Student: This site mixes exposed aromatic rings with charged and polar side chains. How can an antibody cover the rings without leaving polar groups short of both water and partners? The target is a cold-shock DNA-binding domain protein from Rhodospirillales.

Target sequence: MAFGTVKWFNATKGYGFIQPEDGSKDVFLHVSDVQRSGLREPREGERLQYDLQQGQQGKVSATNLRQA

Starting antibody Fv: VH: QVQLVESGGGVVRPGRSLRLSCAASGFTFSSYPMNWVRQAPGKGLEWVAYINKDGSEKYYRDSVKGRFTISRDDSKNTLYLQMNSLRTEDTAVYYCARLEVPELDSDHDWVFESVWGLGTTVTVSS VL: DIVMTQSPLSLSVTPGEPASISCRSSQSLVASKSYSDLDWYLQKPGHSPQLLIYLSSFRASGVPDRFSGSGSGTEYTLKISRVEAEDVGVYYCMQDLRPPLTFGQGTKLEIK

Modelled complex:
């Protein structure tokens, strides 16, 4: 369970980034997870609650998104 | 298999027009922005034009703006480049490219891929 | 326009030895705190370009782990820990932060 602020989201590219409040590595935000969570397109500065998913090469992504 | 196939290249005199086509297969064409990238003989890569997935945003390098038009027909899975008022410096191999394709796998791992065609050659000479 | 400048423009490397290619941008390519919109491509002789590294540091699918990317801001590096014969070709950095998308001039890698 984590909190962060949307740095940007590009609907055309289908992804963006969340800047975590704890100062850790920026988190990938994919349009499919936005849609699956029932959210509208995220806007810069919006605070979200999410779960972290670990990927290869140290990548992290967000799932189970909620407005905070 | 994911594939892009360019066509429409040829030899033309300066001032003439050509229309390049790029046939896409193996993926949902309408879901992706598309690009044209060119390479003059013995030279490096040069981006030419971009179109987003619904065609509402188009961008061009300055040297072709006003002369070239990028477009797409999603019903035919085809990308186009209309090239008007061709100049000798437009001589190049033209690649159709799908760039910056963020996909999530079943483990939520981000993967970017690019898909390029083999290119079609445009020669502008007198 | 964001100008991309590569160095060196040409490399000749003994097989098994490392190689390093630099790319400098005229403006910051930072897309997020952790990532930059800087890609590396390889064009092997007679082929279309293929993606090697995206977001400055992630290897594309099928790219061996001897390739690594690093950097942030305006300075980026592609490293090959041990060059193999199949690595011959021209390497390009490209920014995708904002249009017009721009490539570096290319770095030709040859086997000595």
């Amino acid at each position: 369970m984590a909190f962060g602020t949307v740095k940007w989201f590009n609907a055309t590219k289908g992804y963006g980034f969340i800047q975590p409040e704890d100062g850790s590595k920026d988190v990938f935000l994919h349009v499919s997870d936005v849609q699956r969570s029932g959210l509208r397109e995220p806007r810069e500065g919006e605070r979200l609650q999410y779960d972290l998913q670990q990927g290869q090469q140290g990548k992290v992504s967000a799932t189970n998104l909620r407005q905070a | 298999q994911v594939q892009l196939v360019e066509s429409g290249g040829g030899v033309v005199r300066p001032g003439r027009s050509l229309r390049l086509s790029c046939a896409a297969s193996g993926f949902t064409f309408s879901s992706y922005p598309m690009n044209w990238v060119r390479q003059a003989p013995g030279k490096g890569l040069e981006w030419v034009a971009y179109i987003n997935k619904d065609g509402s945003e188009k961008y061009y390098r300055d040297s072709v703006k006003g002369r070239f038009t990028i477009s797409r027909d999603d019903s035919k899975n085809t990308l186009y480049l209309q090239m008007n008022s061709l100049r000798t410096e437009d001589t190049a191999v033209y690649y159709c490219a799908r760039l910056e394709v963020p996909e999530l796998d079943s483990d939520h791992d981000w993967v970017f891929e690019s898909v390029w065609g083999l290119g079609t050659t445009v020669t502008v000479s007198s | 326009d964001i100008v991309m400048t590569q160095s060196p423009l040409s490399l000749s490397v003994t097989p098994g030895e490392p190689a390093s290619i630099s790319c400098r941008s005229s403006q910051s390519l930072v897309a997020s705190k952790s990532y930059s919109d800087l890609d590396w491509y390889l064009q092997k002789p007679g082929h279309s370009p293929q993606l090697l590294i995206y977001l400055s540091s992630f290897r594309a699918s099928g790219v061996p782990d001897r390739f690594s990317g690093s950097g942030s801001g305006t300075e980026y590096t592609l490293k090959i820990s041990r060059v193999e014969a199949e690595d011959v070709g021209v390497y390009y950095c490209m920014q995708d932060l904002r249009p017009p998308l721009t490539f570096g001039q290319g770095t030709k890698l040859e086997i000595k």

Tutor: Every structure and binding verdict here is computed rather than measured. H: and L: mark the binder's heavy and light chains, and unprefixed residues are the target's. Numbering is sequential along each chain.

Student: Start with H: tryptophan 110 to leucine. This CDR-H3 ring rests against Phe28, Lys59 and Ser61. Does the mutation help or hurt?

Tutor: Neither, by prediction, so the start remains the running best. Leucine touches Phe28 and His30 and keeps the backbone hydrogen bond to Lys59, which may be enough.

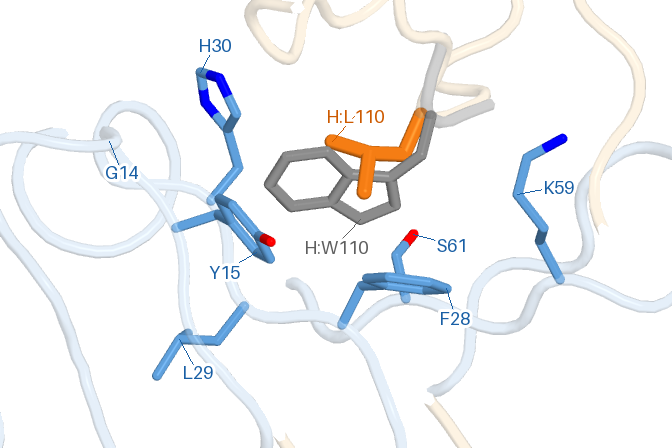
H: tryptophan 110 (gray) to leucine (orange), with target residues including Phe28, His30 and Lys59 in blue. The close-ups each come from a single predicted structure, whose polar contacts are dashed; only those that persist from model to model count as bonds in the text.

Student: H:Pro102, in the same loop, touches Tyr15 and hydrogen-bonds through its backbone to His30. H: proline 102 to isoleucine: gain, loss or wash?

Tutor: A predicted loss. Isoleucine reaches Tyr15 and Phe28, but the His30 bond goes and H:Phe112 leaves Tyr15. Proline's rigidity probably organizes this loop.

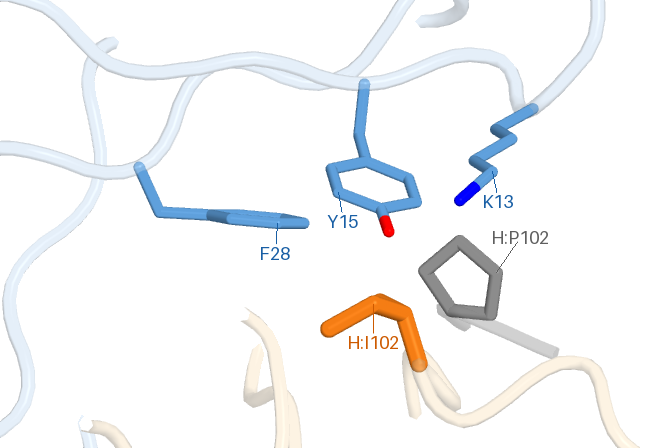
H: proline 102 to isoleucine, near Tyr15 and Phe28.

Student: H:Asp109 touches Gly55, bonds to the Gln56 backbone and forms a salt bridge with Lys59. Could H: aspartate 109 to isoleucine boost binding?

Tutor: No, predicted binding stays level. Isoleucine lies against Gln53, Gln54, Gly55 and Lys59, perhaps making up for the lost polar bonds.

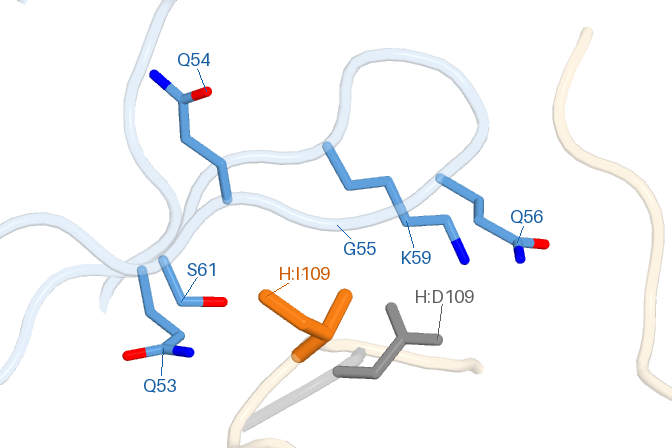
H: aspartate 109 to isoleucine, near Gly55, Gln56 and Lys59.

Student: In CDR-L1, L:Tyr35 contacts Phe17, Lys25 and Asp26. Should I expect a boost from L: tyrosine 35 to phenylalanine?

Tutor: No, expect no change, so tyrosine stays. The ring still meets Phe17 and Asp26, and L:Asp37 gains a hydrogen bond to Tyr15. The hydroxyl seems dispensable here.

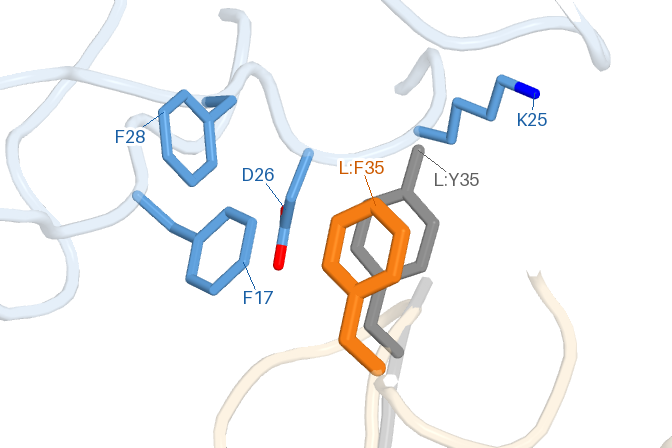
L: tyrosine 35 to phenylalanine, near Phe17, Lys25 and Asp26.

Student: Nearby, L:Asp37 only grazes Lys13 and Tyr15. Claim: L: aspartate 37 to leucine beats the running best. Agree or disagree?

Tutor: Agree, it is predicted to bind better and becomes the running best. Leucine meets Trp8, L:Ala31 settles against Trp8 and Phe17, and L:Leu55 reaches Phe17. Removing a poorly paired charge probably lets the light chain close over these rings.

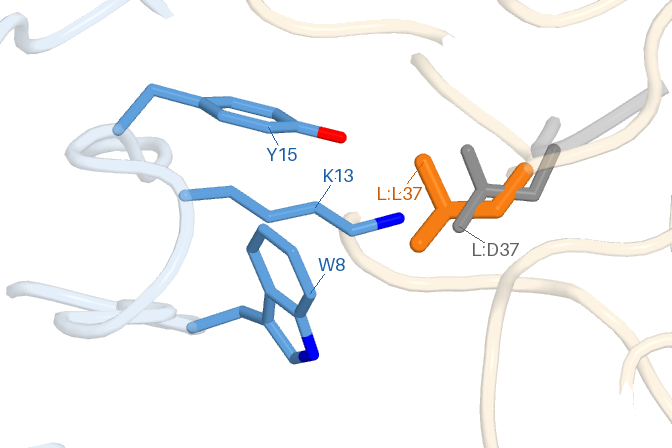
L: aspartate 37 to leucine, near Trp8, Lys13 and Tyr15.

Student: With L:Ala31 now against Trp8 and Phe17, would L: alanine 31 to histidine strengthen the grip?

Tutor: No, modelled binding stays roughly where it was. Histidine keeps only Trp8, while H:Trp110 picks up Phe17, so the shifts may cancel.

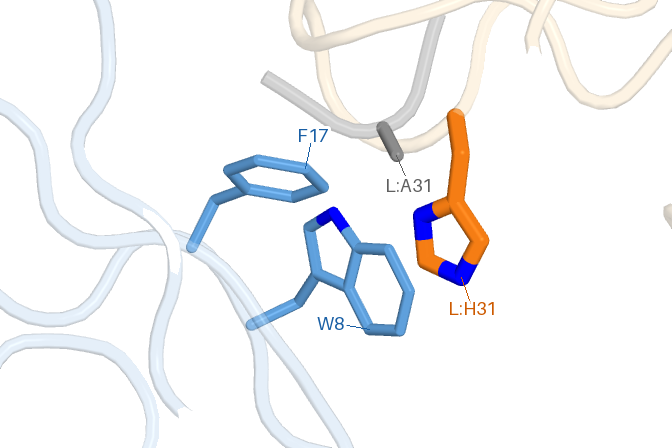
L: alanine 31 to histidine, near Trp8 and Phe17.

Student: This step pairs H: tryptophan 110 to tyrosine with L: phenylalanine 58 to tyrosine. H:Trp110 contacts Phe28 and Lys59 and bonds to the Val60 backbone; L:Phe58, in CDR-L2, touches Gln57 and Lys59. Does the pair help or hurt?

Tutor: It hurts predicted binding. H:Tyr110 keeps Phe28 and Lys59 but lacks the Val60 bond, while L:Tyr58 leaves both partners and merely brushes Asp26. Either mutation could be responsible.

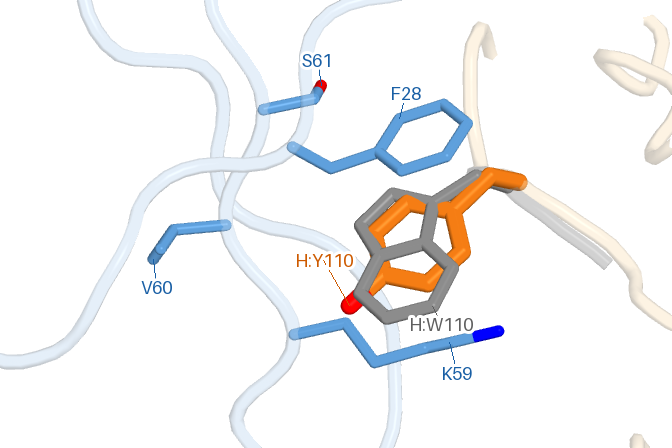
H: tryptophan 110 to tyrosine, near Phe28, Lys59 and Val60.

Student: L:Tyr35 currently rests on Phe17 and Asp26, bonding to the latter's backbone. L: tyrosine 35 to arginine: gain, loss or wash?

Tutor: A large predicted loss. Arginine lies against Trp8, the binder shifts, and CDR-H3 loses contacts with His30, Asp33 and Gln53. A flexible, charged side chain seems a poor substitute for a ring at Phe17.

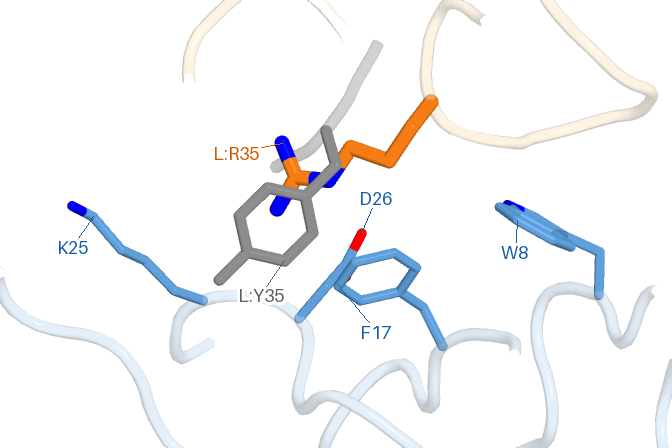
L: tyrosine 35 to arginine, near Trp8, Phe17 and Asp26.

Student: L:Leu37 touches Trp8. Could L: leucine 37 to glutamate boost binding?

Tutor: No, predicted binding falls, despite a salt bridge with Lys13 and a hydrogen bond to Tyr15. L:Ala31 loses its packing against Trp8 and Phe17. Both acids trail leucine, suggesting that covering the rings matters more than pairing charges here.

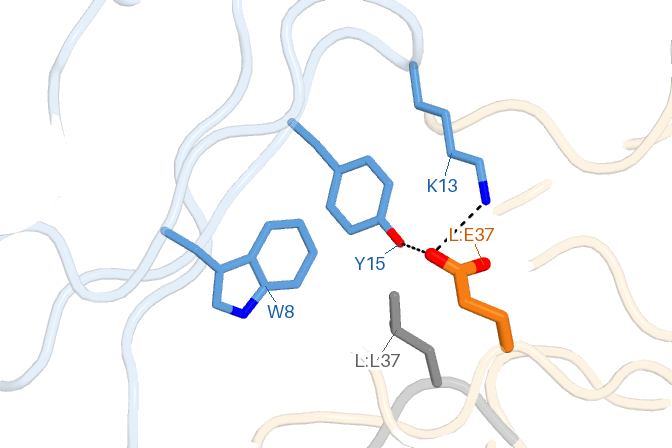
L: leucine 37 to glutamate, near Trp8, Lys13 and Tyr15.

Student: L:Leu55, in CDR-L2, leans on Phe17. Should I expect L: leucine 55 to lysine to improve binding?

Tutor: No, expect a steep decline. The variant cannot be placed reliably on the target, so its contacts are unknown. Burying a charge against Phe17 is a plausible cause.

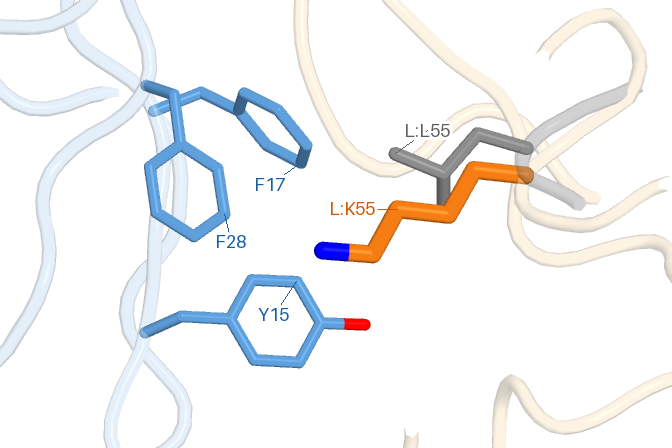
L: leucine 55 to lysine, laid onto the earlier design's pose near Tyr15, Phe17 and Phe28.

Student: In that loop, L:Arg59 bonds through its backbone to Gln57. Claim: L: arginine 59 to serine makes a better binder. Agree?

Tutor: Disagree; it is predicted to be about equal. Serine only skims Gln57, so neither that bond nor the charge appears essential.

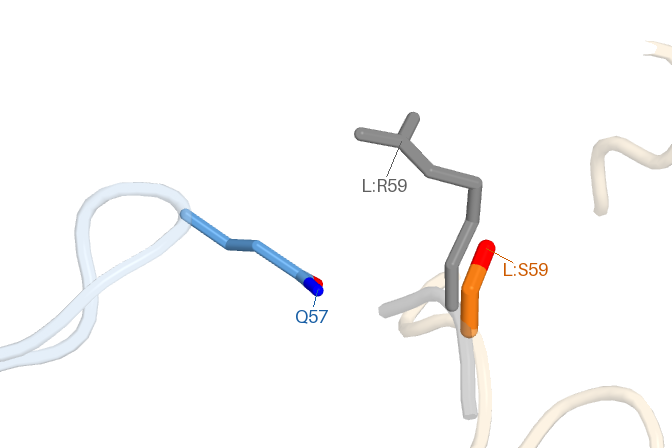
L: arginine 59 to serine, near Gln57.

Student: Back in CDR-L1, L:Ser32 touches Phe17 and hydrogen-bonds to Asp26. Would L: serine 32 to aspartate strengthen the grip?

Tutor: No, the modelled grip weakens. Aspartate sits against Trp8 instead, and L:Lys33 and L:Ser34 lose backbone bonds to Asp26. Repulsion between the acids probably displaces the loop.

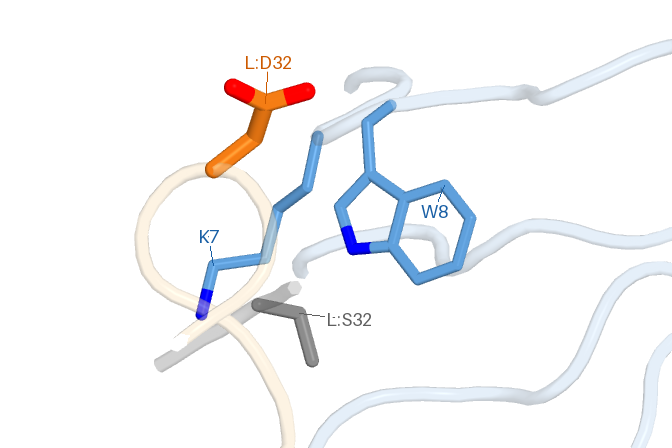
L: serine 32 to aspartate, near Lys7 and Trp8, with the old binder laid onto the new pose.

Student: Return to L:Arg59 and its backbone bond to Gln57. Does L: arginine 59 to asparagine help or hurt?

Tutor: Neither, as computed. Like serine, asparagine makes only glancing contact with Gln57, which suggests a tolerant position. Arginine stays.

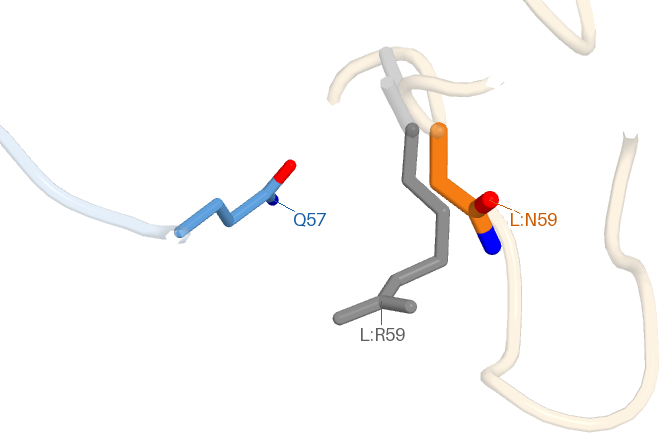
L: arginine 59 to asparagine, near Gln57.

Student: In CDR-H3, H:His108 hydrogen-bonds to Asp33, touches Gln53 and Thr63, and bonds through its backbone to Ser61. H: histidine 108 to arginine: gain, loss or wash?

Tutor: A predicted loss. Arginine forms a salt bridge with Asp33 and bonds to Gln53, but gives up Ser61 and Thr63. The compact ring probably fits better.

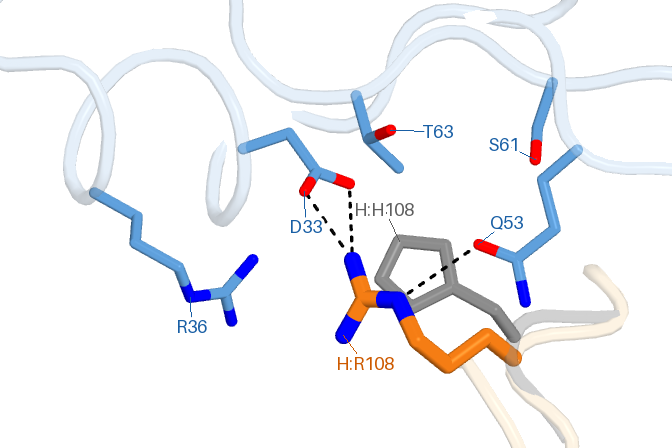
H: histidine 108 to arginine, near Asp33, Gln53, Ser61 and Thr63.

Student: L:Tyr35 still contacts Phe17 and bonds to the Asp26 backbone. Could L: tyrosine 35 to phenylalanine boost binding in the present running best?

Tutor: Yes, predicted binding rises, and the mutation is carried forward. The ring keeps Phe17 and Asp26 without the bond, and L:Leu37 now reaches Phe17. The same mutation is neutral beside L:Asp37, so its benefit appears to depend on that nonpolar neighbor.

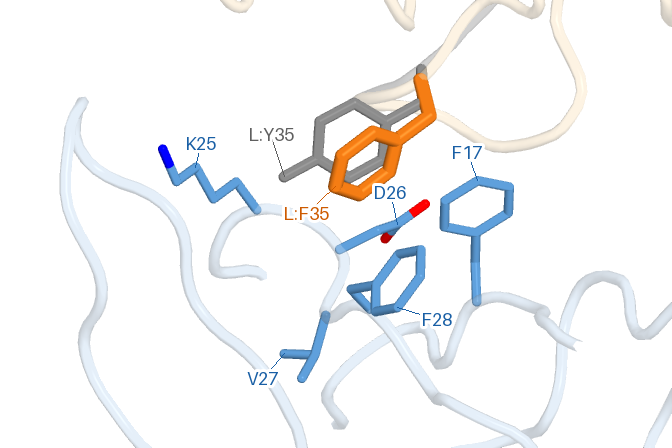
L: tyrosine 35 to phenylalanine, near Phe17, Asp26 and Phe28.

Student: Framework residue L:Tyr54 touches and hydrogen-bonds to Lys59. Should I expect a boost from L: tyrosine 54 to tryptophan?

Tutor: No, expect no change. Tryptophan rests against Lys59 without the bond, while CDR-H3 trades some contacts for others, apparently evenly.

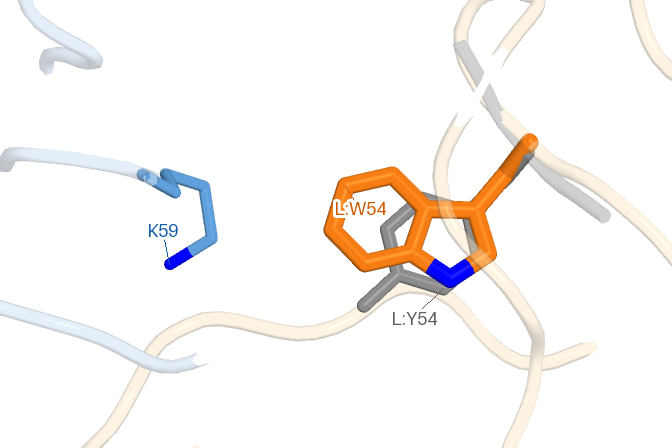
L: tyrosine 54 to tryptophan, near Lys59.

Student: Take L: lysine 33 to serine together with L: phenylalanine 58 to leucine. L:Lys33 bonds to the Gly23 backbone and, through its own backbone, to Asp26; L:Phe58 touches Lys59. Claim: the pair beats the running best. Agree?

Tutor: Agree, it is predicted to bind better, and both are kept. L:Ser33 gives up Gly23 but nestles against Asp26, adding a bond to its backbone. L:Leu58 touches Gln57 and Lys59. Smaller side chains may fit more closely, though neighboring serines lose bonds to Asp26, and neither mutation can be credited alone.

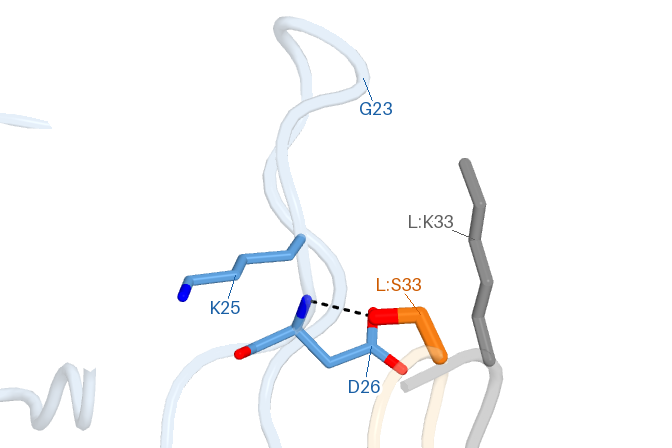
L: lysine 33 to serine, near Gly23, Lys25 and Asp26.

Student: H:Ser106, in CDR-H3, has no consistent partner on the target. Would H: serine 106 to aspartate strengthen the grip?

Tutor: No, the predicted grip weakens, so serine stays. Aspartate finds no lasting partner either, and the contacts don't explain the decline.

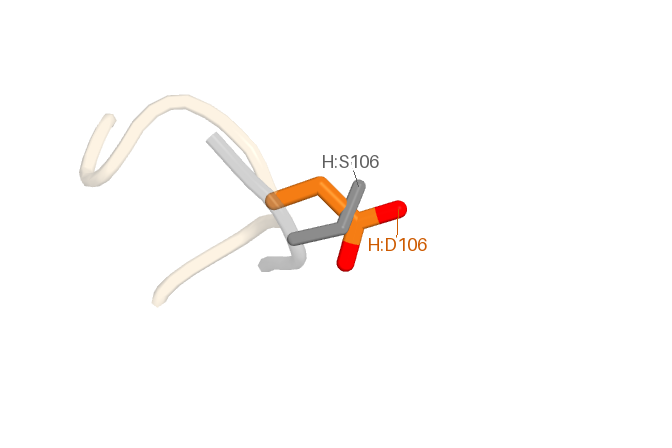
H: serine 106 to aspartate, with no target residue close enough to be drawn.

Student: Which design ranks highest overall?

Tutor: The one carrying L:Ser33, L:Phe35, L:Leu37 and L:Leu58, with the heavy chain unchanged. It is predicted to bind far better than the start, with a confidently modelled interface.

Its sequence: VH: QVQLVESGGGVVRPGRSLRLSCAASGFTFSSYPMNWVRQAPGKGLEWVAYINKDGSEKYYRDSVKGRFTISRDDSKNTLYLQMNSLRTEDTAVYYCARLEVPELDSDHDWVFESVWGLGTTVTVSS VL: DIVMTQSPLSLSVTPGEPASISCRSSQSLVASSSFSLLDWYLQKPGHSPQLLIYLSSLRASGVPDRFSGSGSGTEYTLKISRVEAEDVGVYYCMQDLRPPLTFGQGTKLEIK

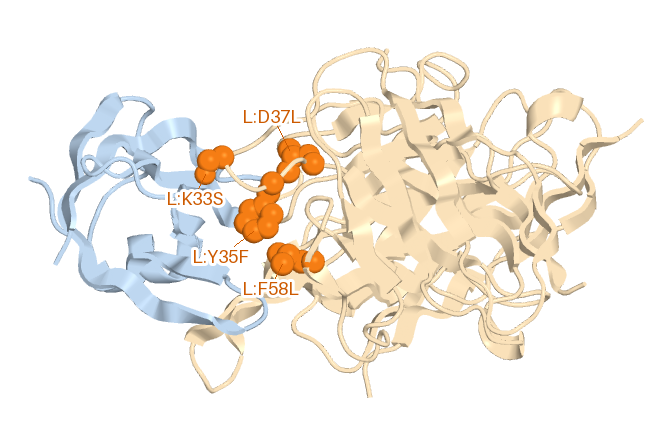
The final complex, with the target pale blue, the binder pale orange and side chains that differ from the start as orange spheres.

Student: So what does this target want from a binder?

Tutor: The predictions favor nonpolar side chains around Trp8 and Phe17: phenylalanine at L:35 and leucine at L:37 and L:55. Charged residues fare worse at all three, although those leucines are not among the final model's steady contacts. Beside Asp26, they favor small, neutral residues such as L:Ser32 and L:Ser33, the latter judged only together with L:Leu58, which lies against Gln57 and Lys59.

In CDR-H3, they favor rigid H:Pro102 at Tyr15 and His30, compact H:His108 at Asp33, and a bulky hydrophobic residue at H:110 over Phe28, alongside H:Phe112. Salt bridges join L:Asp96 to Lys13 and H:Asp109 to Lys59, though the first is never varied and the second appears replaceable.

They argue against acids at L:32 and H:106, against charge beside the aromatic patch, and against giving up good packing for a new salt bridge.